# A nanobody against a plasmid stabilization protein

The target was a plasmid stabilization protein from Candidatus Roizmanbacteria, possibly a single domain of it: MNYKLFYHPRSLKFLSKIERKTFLDLVEKIDNLIIIPWKIKQEIKKLPTAKNSYRLRVGKIRVVFEINHQNKIIYILDIDYRGNIY

The starting binder was this nanobody: QVQLQESGGGLVQAGGSLTLSCAVSGLTSSDGSIGWFRQAPGKEREFVAAIQLLNSFPYYTDSVKGRFTISRDNAKNTVFLQMNSLKPEDTAVYYCAASRSSLLSALVRPEGYDYWGQGTQVTVSS

Predicted complex (target, then binder):
Amino acid sequence: MNYKLFYHPRSLKFLSKIERKTFLDLVEKIDNLIIIPWKIKQEIKKLPTAKNSYRLRVGKIRVVFEINHQNKIIYILDIDYRGNIY
Amino acid sequence: QVQLQESGGGLVQAGGSLTLSCAVSGLTSSDGSIGWFRQAPGKEREFVAAIQLLNSFPYYTDSVKGRFTISRDNAKNTVFLQMNSLKPEDTAVYYCAASRSSLLSALVRPEGYDYWGQGTQVTVSS
């Protein structure tokens, strides 16, 4: 079964501000996170600061997400440009 | 069975306003989306705006940002498209559609929508 994606309000705020081409490219890559194992594993780093927390790289944009494997949920916690986010 | 019924279309002069309504029935998922698409004669159906039901996240195509507002009335299962500063190029049949998908990539594509209304004509005269 595929995981579900939920977005933190600050991630949605970022998405509302970017141009449509960038929005589409970004959300398509985020959607691929629900298919495990990830085909783009080299763009994903496990973060040391929290259990089941990761960072996805999309060009100059970074996506911080958390996985709840029990409930099969991926939480998109933050999205921002490189240098503004962990 | 999911059913969608648009209303509120009509003839309006350029610079005018219209509000479209989409009455939604039979949708059992709270994590889907309602979208508005439009089709002018001889053109493909194009995305206008959508709202994700769970978080009320609105998204707009670039040409309508600042002019159109999508909103919903949860108590009445109705989604609205407020269209201000209308232009002749906004002339089209407007379709309401529903998606069971929670994926944001599905918001902007006709292929991401499972149920469609019959359409309502909007005509903007110069």

The site spanned helices and strands of the target. The binder's CDR2 loop lay against target F6, L12 and F23, while its CDR3 covered target Y7, L24, V27, E28, D31 and I34. Binder D31, in CDR1, formed a salt bridge with target K4, and framework T61 hydrogen-bonded to target R20. Numbering runs sequentially along each chain and follows no antibody scheme.

However believable they sound, the structures and binding effects here were all computed, and none was measured. Each variant was built on the best design so far and compared with it.

## CDR2, CDR3 and the target's helices

We began with Y to S at position 59, in CDR2, and predicted binding was much weaker. The tyrosine had rested against target F23, which serine hardly reached. New contacts from nearby binder residues to target L15 and R20 did not compensate, suggesting that the large ring mattered.

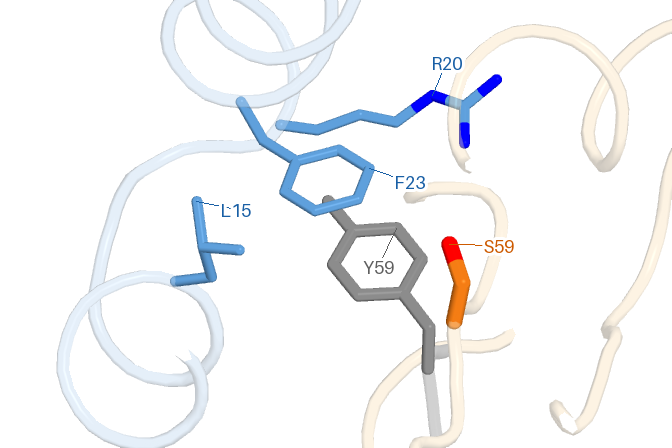
Y to S at position 59 near target L15, R20 and F23, with the old side chain gray, the new one orange and target residues blue. In every panel, a dashed line is a polar contact in that particular model; the text counts only contacts that most of the models share.

With S to T at position 102 and V to P at position 108, both in CDR3, the modelled interaction got much weaker. Neither residue at 102 held a lasting contact. The binder sat differently, and proline met target L12 and S16 where valine had met L24. Proline may have reshaped the loop, though its effect was not isolated.

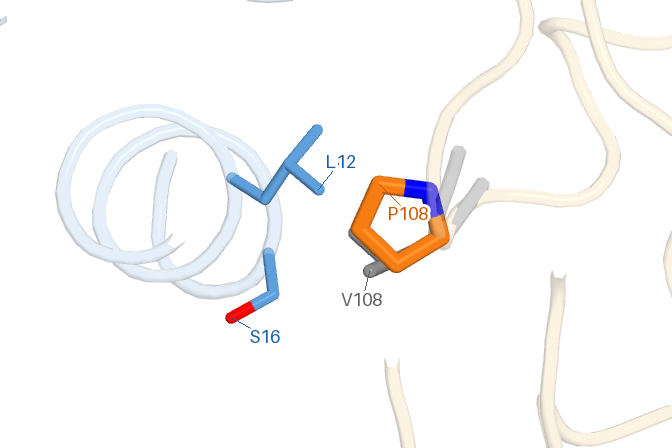
V to P at position 108 near target L12 and S16, with the old binder laid onto the new pose.

N to D at position 55, in CDR2, weakened predicted binding. Asparagine had leaned on target L12, whereas aspartate only grazed it. Binder L54 also left target F6, although contacts to target I18 and F23 appeared elsewhere. A charge was probably a poor neighbor for the nonpolar leucine.

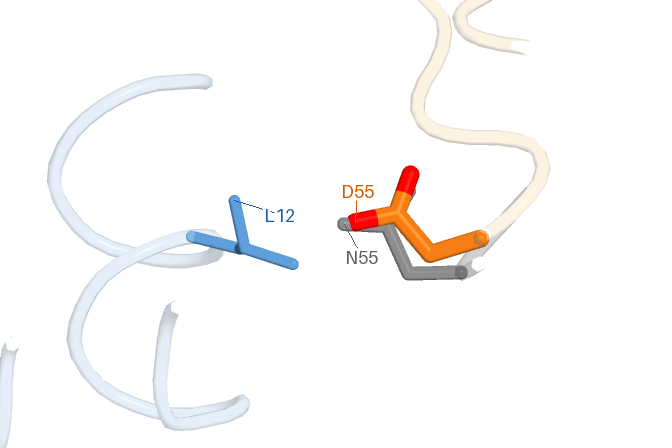
N to D at position 55 beside target L12.

Predicted binding was also weaker with Y to V at position 59. Valine kept the contact with target F23, and the penalty was smaller than with serine. A nonpolar side chain seemed to do part of the ring's job.

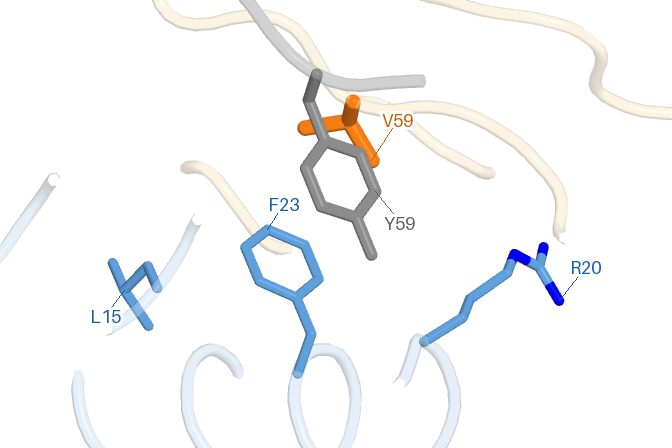
Y to V at position 59 near target L15, R20 and F23.

Next came L to D at position 103 and R to K at position 109, both in CDR3, and the modelled interaction became far weaker. Lysine preserved arginine's salt bridge to target E28. Leucine had lain against target D31 and I34, but aspartate lost I34 and put a negative charge beside D31. That repulsion was the likelier culprit.

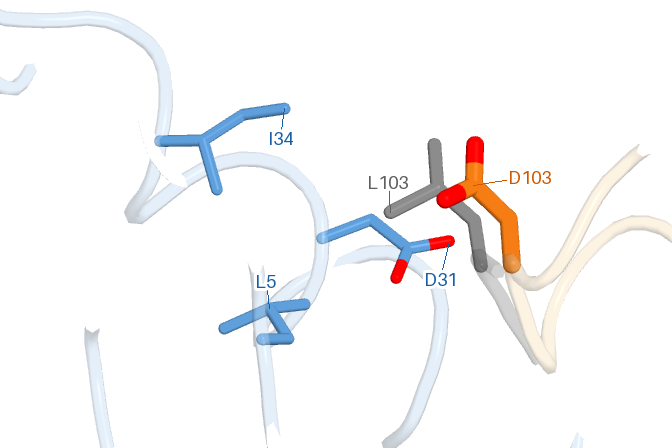
L to D at position 103 near target L5, D31 and I34.

Y to N at position 59, together with L to R at position 104 in CDR3, left predicted binding much weaker. The tyrosine had covered target F23, and the leucine target Y7 and V27. With polar groups replacing both, no reliable arrangement of the complex emerged, so new contacts could not be read.

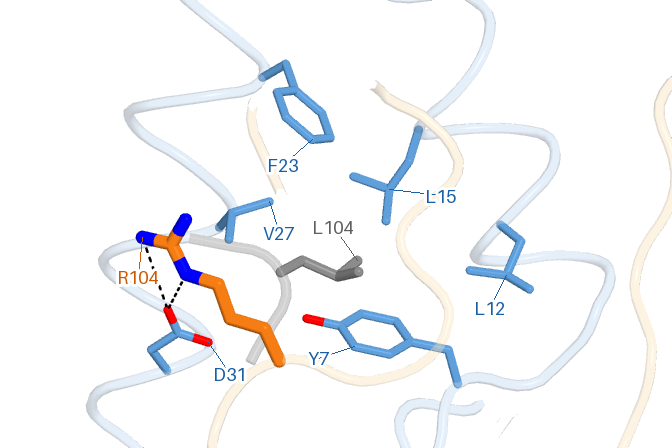
L to R at position 104 among target Y7, L12, L15, F23, V27 and D31.

For F to D at position 57, in CDR2, plus R to K at position 109, predicted binding was again far weaker. The binder's placement was uncertain. Phenylalanine had contacted target L12 and F23, nonpolar surroundings where a carboxylate would be costly to bury. That seemed more serious than the conservative substitution facing target E28.

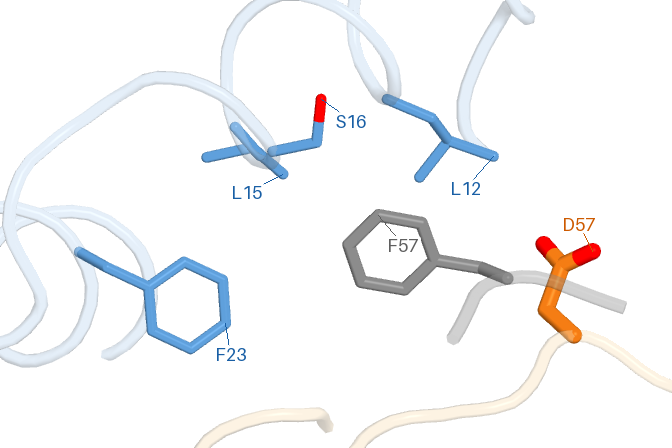
F to D at position 57 near target L12, L15, S16 and F23.

## The target's strand and the helix around D31

L to R at position 54, in CDR2, with R to K at position 109, made predicted binding stronger. Arginine kept leucine's contact with target F6 and added a hydrogen bond to the backbone of target L5, plausibly because its long stem ends in hydrogen-bond donors. Binder F57 also gained target L15. The salt bridge to target E28 disappeared, with K109 making no lasting contact. Credit could not be divided between the substitutions, and both were carried forward in the new best design so far.

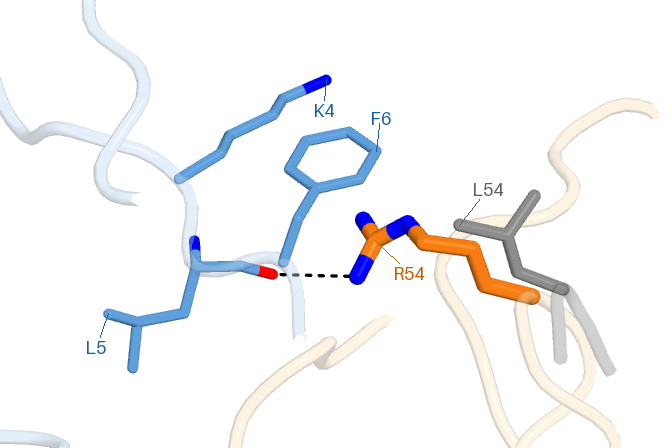
L to R at position 54 beside target K4, L5 and F6.

The modelled interaction got much weaker with R to Y at position 54 and L to D at position 103. Tyrosine still touched target F6 but lacked the bond to target L5. Aspartate once more gave up target I34 and sat beside the like charge of target D31. Either could have contributed.

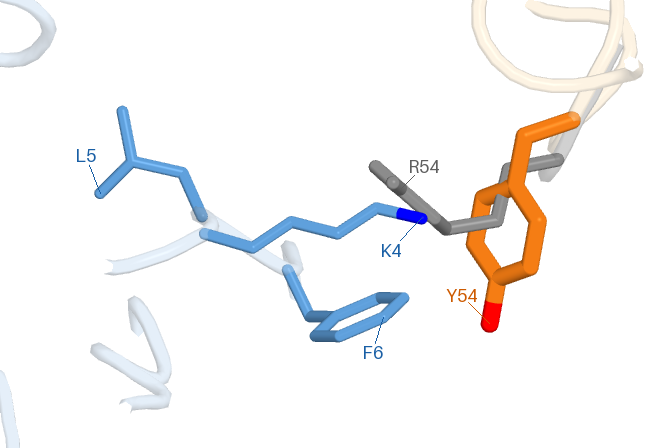
R to Y at position 54 beside target K4, L5 and F6.

L to M at position 103 and V to L at position 108 weakened predicted binding greatly. Methionine still met target D31 and I34, and leucine still met target L24. Elsewhere some contacts were gained, but binder R54 lost its bond to target L5 and binder Y59 its contact with target R20. The longer side chains may have nudged the binder, though the contacts did not fully explain so large an effect.

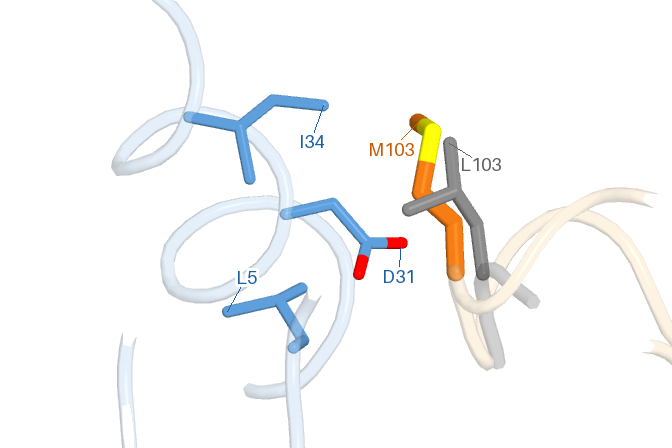
L to M at position 103 near target L5, D31 and I34.

With L to N at both positions 103 and 104, predicted binding was far weaker. These leucines had together covered target Y7, V27, D31 and I34, and the variant found no dependable fit. Asparagine is close to leucine in size, so the loss of nonpolar surface was the probable cause.

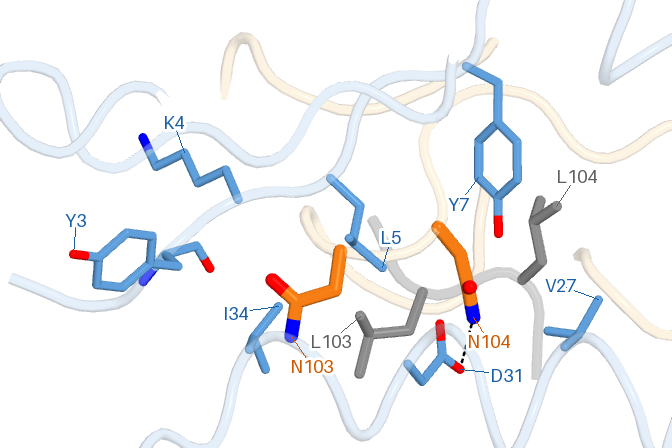
L to N at positions 103 and 104 near target Y7, V27, D31 and I34.

Y to Q at position 59 and S to T at position 105, in CDR3, gave a much weaker modelled interaction. Tyrosine had been touching target R20 and F23. Serine had nestled against target V27 and E28, hydrogen-bonding to target D31 through both backbone and side chain. Threonine's extra methyl might have crowded that spot, but the complex was too uncertain to tell, and losing the ring could have sufficed.

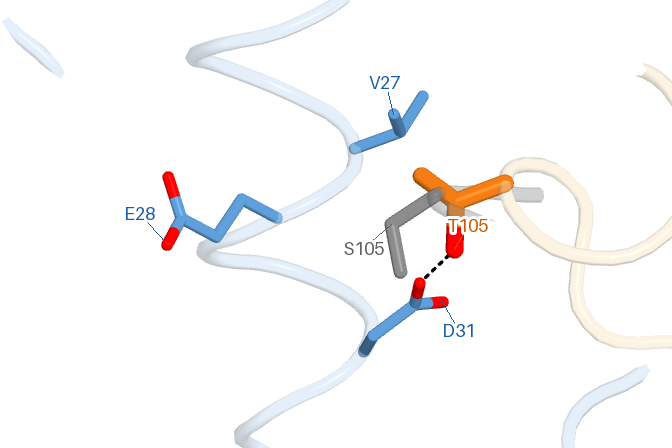
S to T at position 105 near target V27, E28 and D31.

Predicted binding was likewise much weaker with Y to E at position 59 and S to E at position 105. No trustworthy geometry emerged. One glutamate replaced the ring on target F23, and the other would have brought negative charge toward target E28 and D31, where repulsion seemed likely.

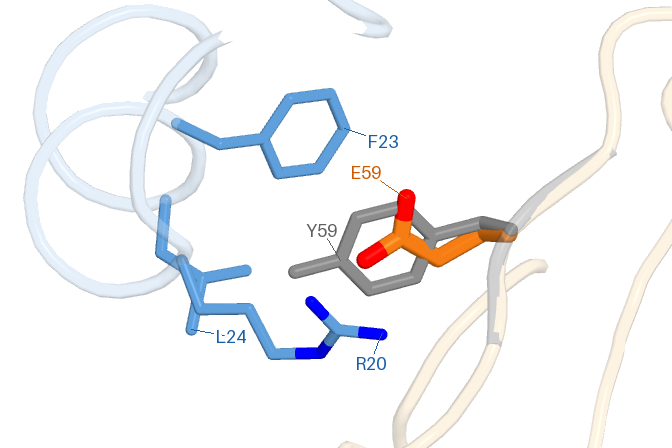
Y to E at position 59 near target R20, F23 and L24, with the variant laid onto the earlier design's pose.

R to F at position 54, paired with Y to V at position 59, made the modelled interaction far weaker. The binder could not be placed with confidence. Phenylalanine's side chain could not donate arginine's hydrogen bond to target L5, and valine offered less surface to target R20 and F23. The two losses may have compounded.

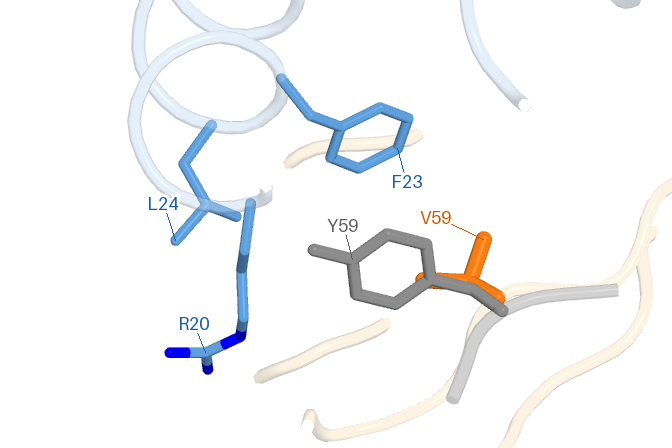
Y to V at position 59 near target R20, F23 and L24.

## The loops at the rim and center of the site

After G to A at position 112, in CDR3, predicted binding was stronger. Neither residue held a contact with the target, so the interface offered no explanation. Alanine restricts the backbone more than glycine and may have steadied the loop. A112 was retained, making this the best design so far.

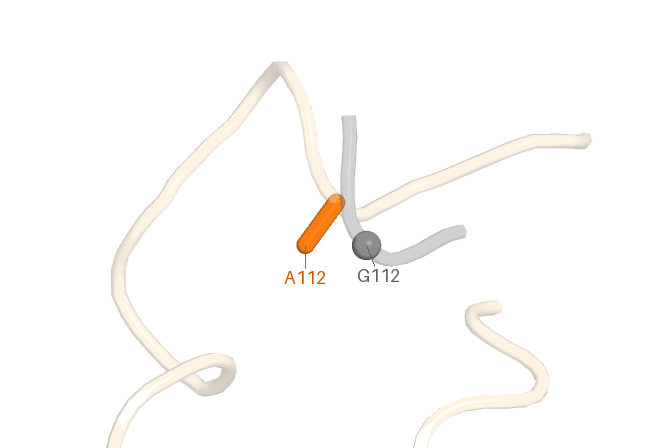
G to A at position 112, with no target residue close enough to draw.

Y to L at position 59 with L to Y at position 103 produced a much weaker modelled interaction. Leucine at 59 stayed on target F23. At 103, where leucine had by then touched only target D31, tyrosine also reached target L5 and I34 and hydrogen-bonded to the backbone of target Y3. However, binder R54 lost its bond to target L5. Extra contacts did not guarantee a better fit.

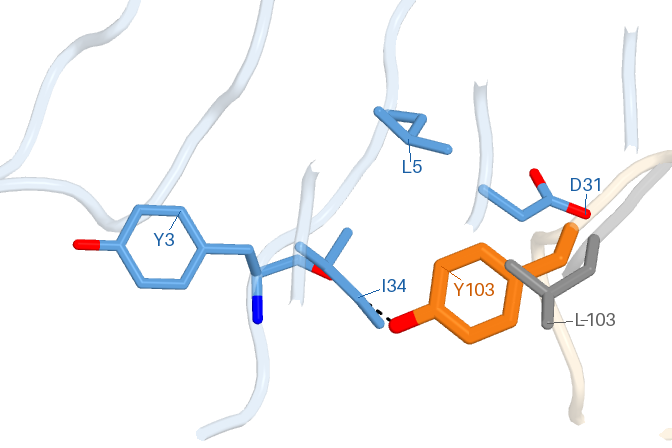
L to Y at position 103 near target Y3, L5, D31 and I34.

N to R at position 55 and Y to L at position 59 weakened predicted binding. Arginine kept target L12 and added target P9, and leucine stayed on target F23, but the bond from binder R54 to target L5 vanished again. The penalty was milder than in the previous variant, which shared L59, hinting that tyrosine at 103 had carried its own cost.

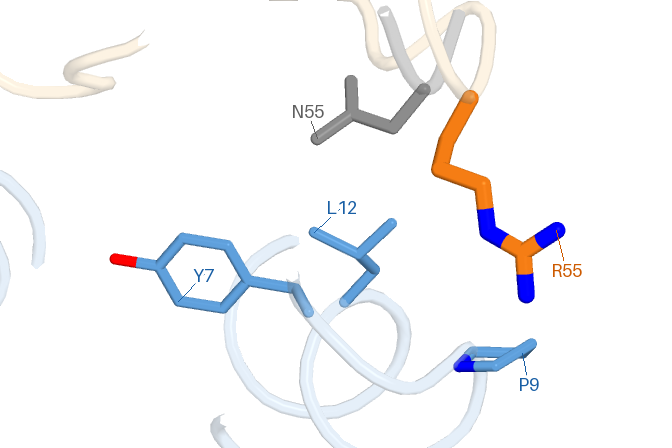
N to R at position 55 near target Y7, P9 and L12.

With only L to D at position 104, predicted binding was far weaker. Leucine had sat against target Y7 and V27, and without it the complex had no convincing arrangement. Together with the arginine and asparagine variants, this suggested a spot that needed a nonpolar side chain.

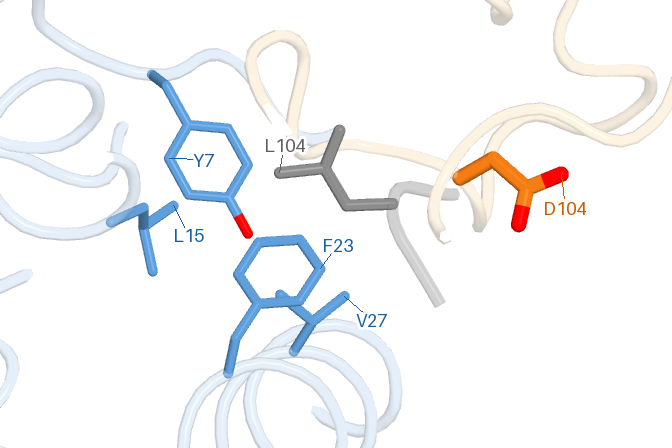
L to D at position 104 near target Y7, L15, F23 and V27.

The modelled interaction got stronger with S to T at position 30, in CDR1, and S to E at position 102. Neither serine had held a target contact, and threonine made none. Glutamate just brushed target K4, perhaps drawn by its positive charge. Meanwhile binder R54 came against target K4, and binder N55 settled on target Y7 and hydrogen-bonded to its backbone. The substitutions were not separated, and both were kept.

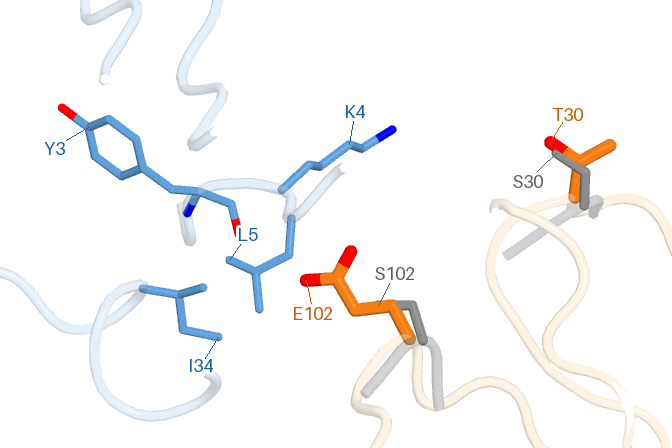
S to E at position 102 and S to T at position 30, with target Y3, K4, L5 and I34.

## The whole interface

That variant was the overall best, with a confidently modelled interface and much stronger predicted binding than the start. It carried T30, R54, E102, K109 and A112: QVQLQESGGGLVQAGGSLTLSCAVSGLTSTDGSIGWFRQAPGKEREFVAAIQLRNSFPYYTDSVKGRFTISRDNAKNTVFLQMNSLKPEDTAVYYCAASRSELLSALVKPEAYDYWGQGTQVTVSS

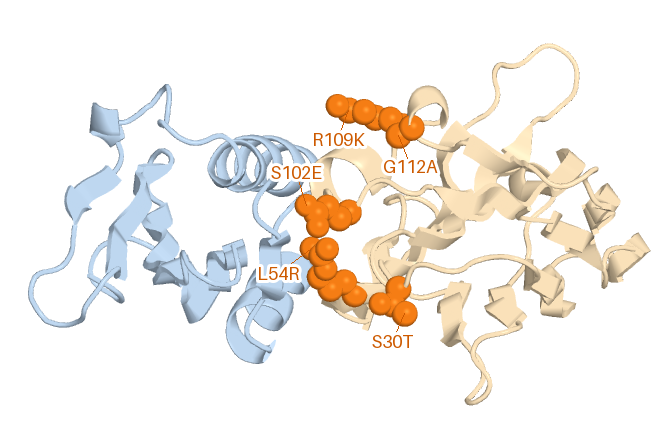
The final complex, with the target pale blue, the binder pale orange and side chains that differ from the start as orange spheres.

So what did this target want? The predictions favored a nonpolar center: binder F57 against target L12, L15 and F23, Y59 on target F23, and L104 on target Y7 and V27. Binder L103 and V108 flanked it, with small S105 hydrogen-bonding to target D31. The evidence was cleanest for a large ring at 59 and leucine at 104, where single substitutions were tested.

At the edges, the predictions favored polar partners. Binder R54 and neutral N55 bonded to the target strand's backbone, binder D31 paired with target K4, and binder T61 bonded to target R20. R54 was tolerated near the like charge of target K4, and the salt bridge to target E28 appeared dispensable. Alanine at 112 was favored without any direct contact.

The predictions argued against polar or charged side chains in the nonpolar center, aspartate at 55, and acids at 103 or 105 beside target D31. Variants with larger side chains at 103 or 108, or proline at 108, also fared poorly, though those substitutions were never tested alone.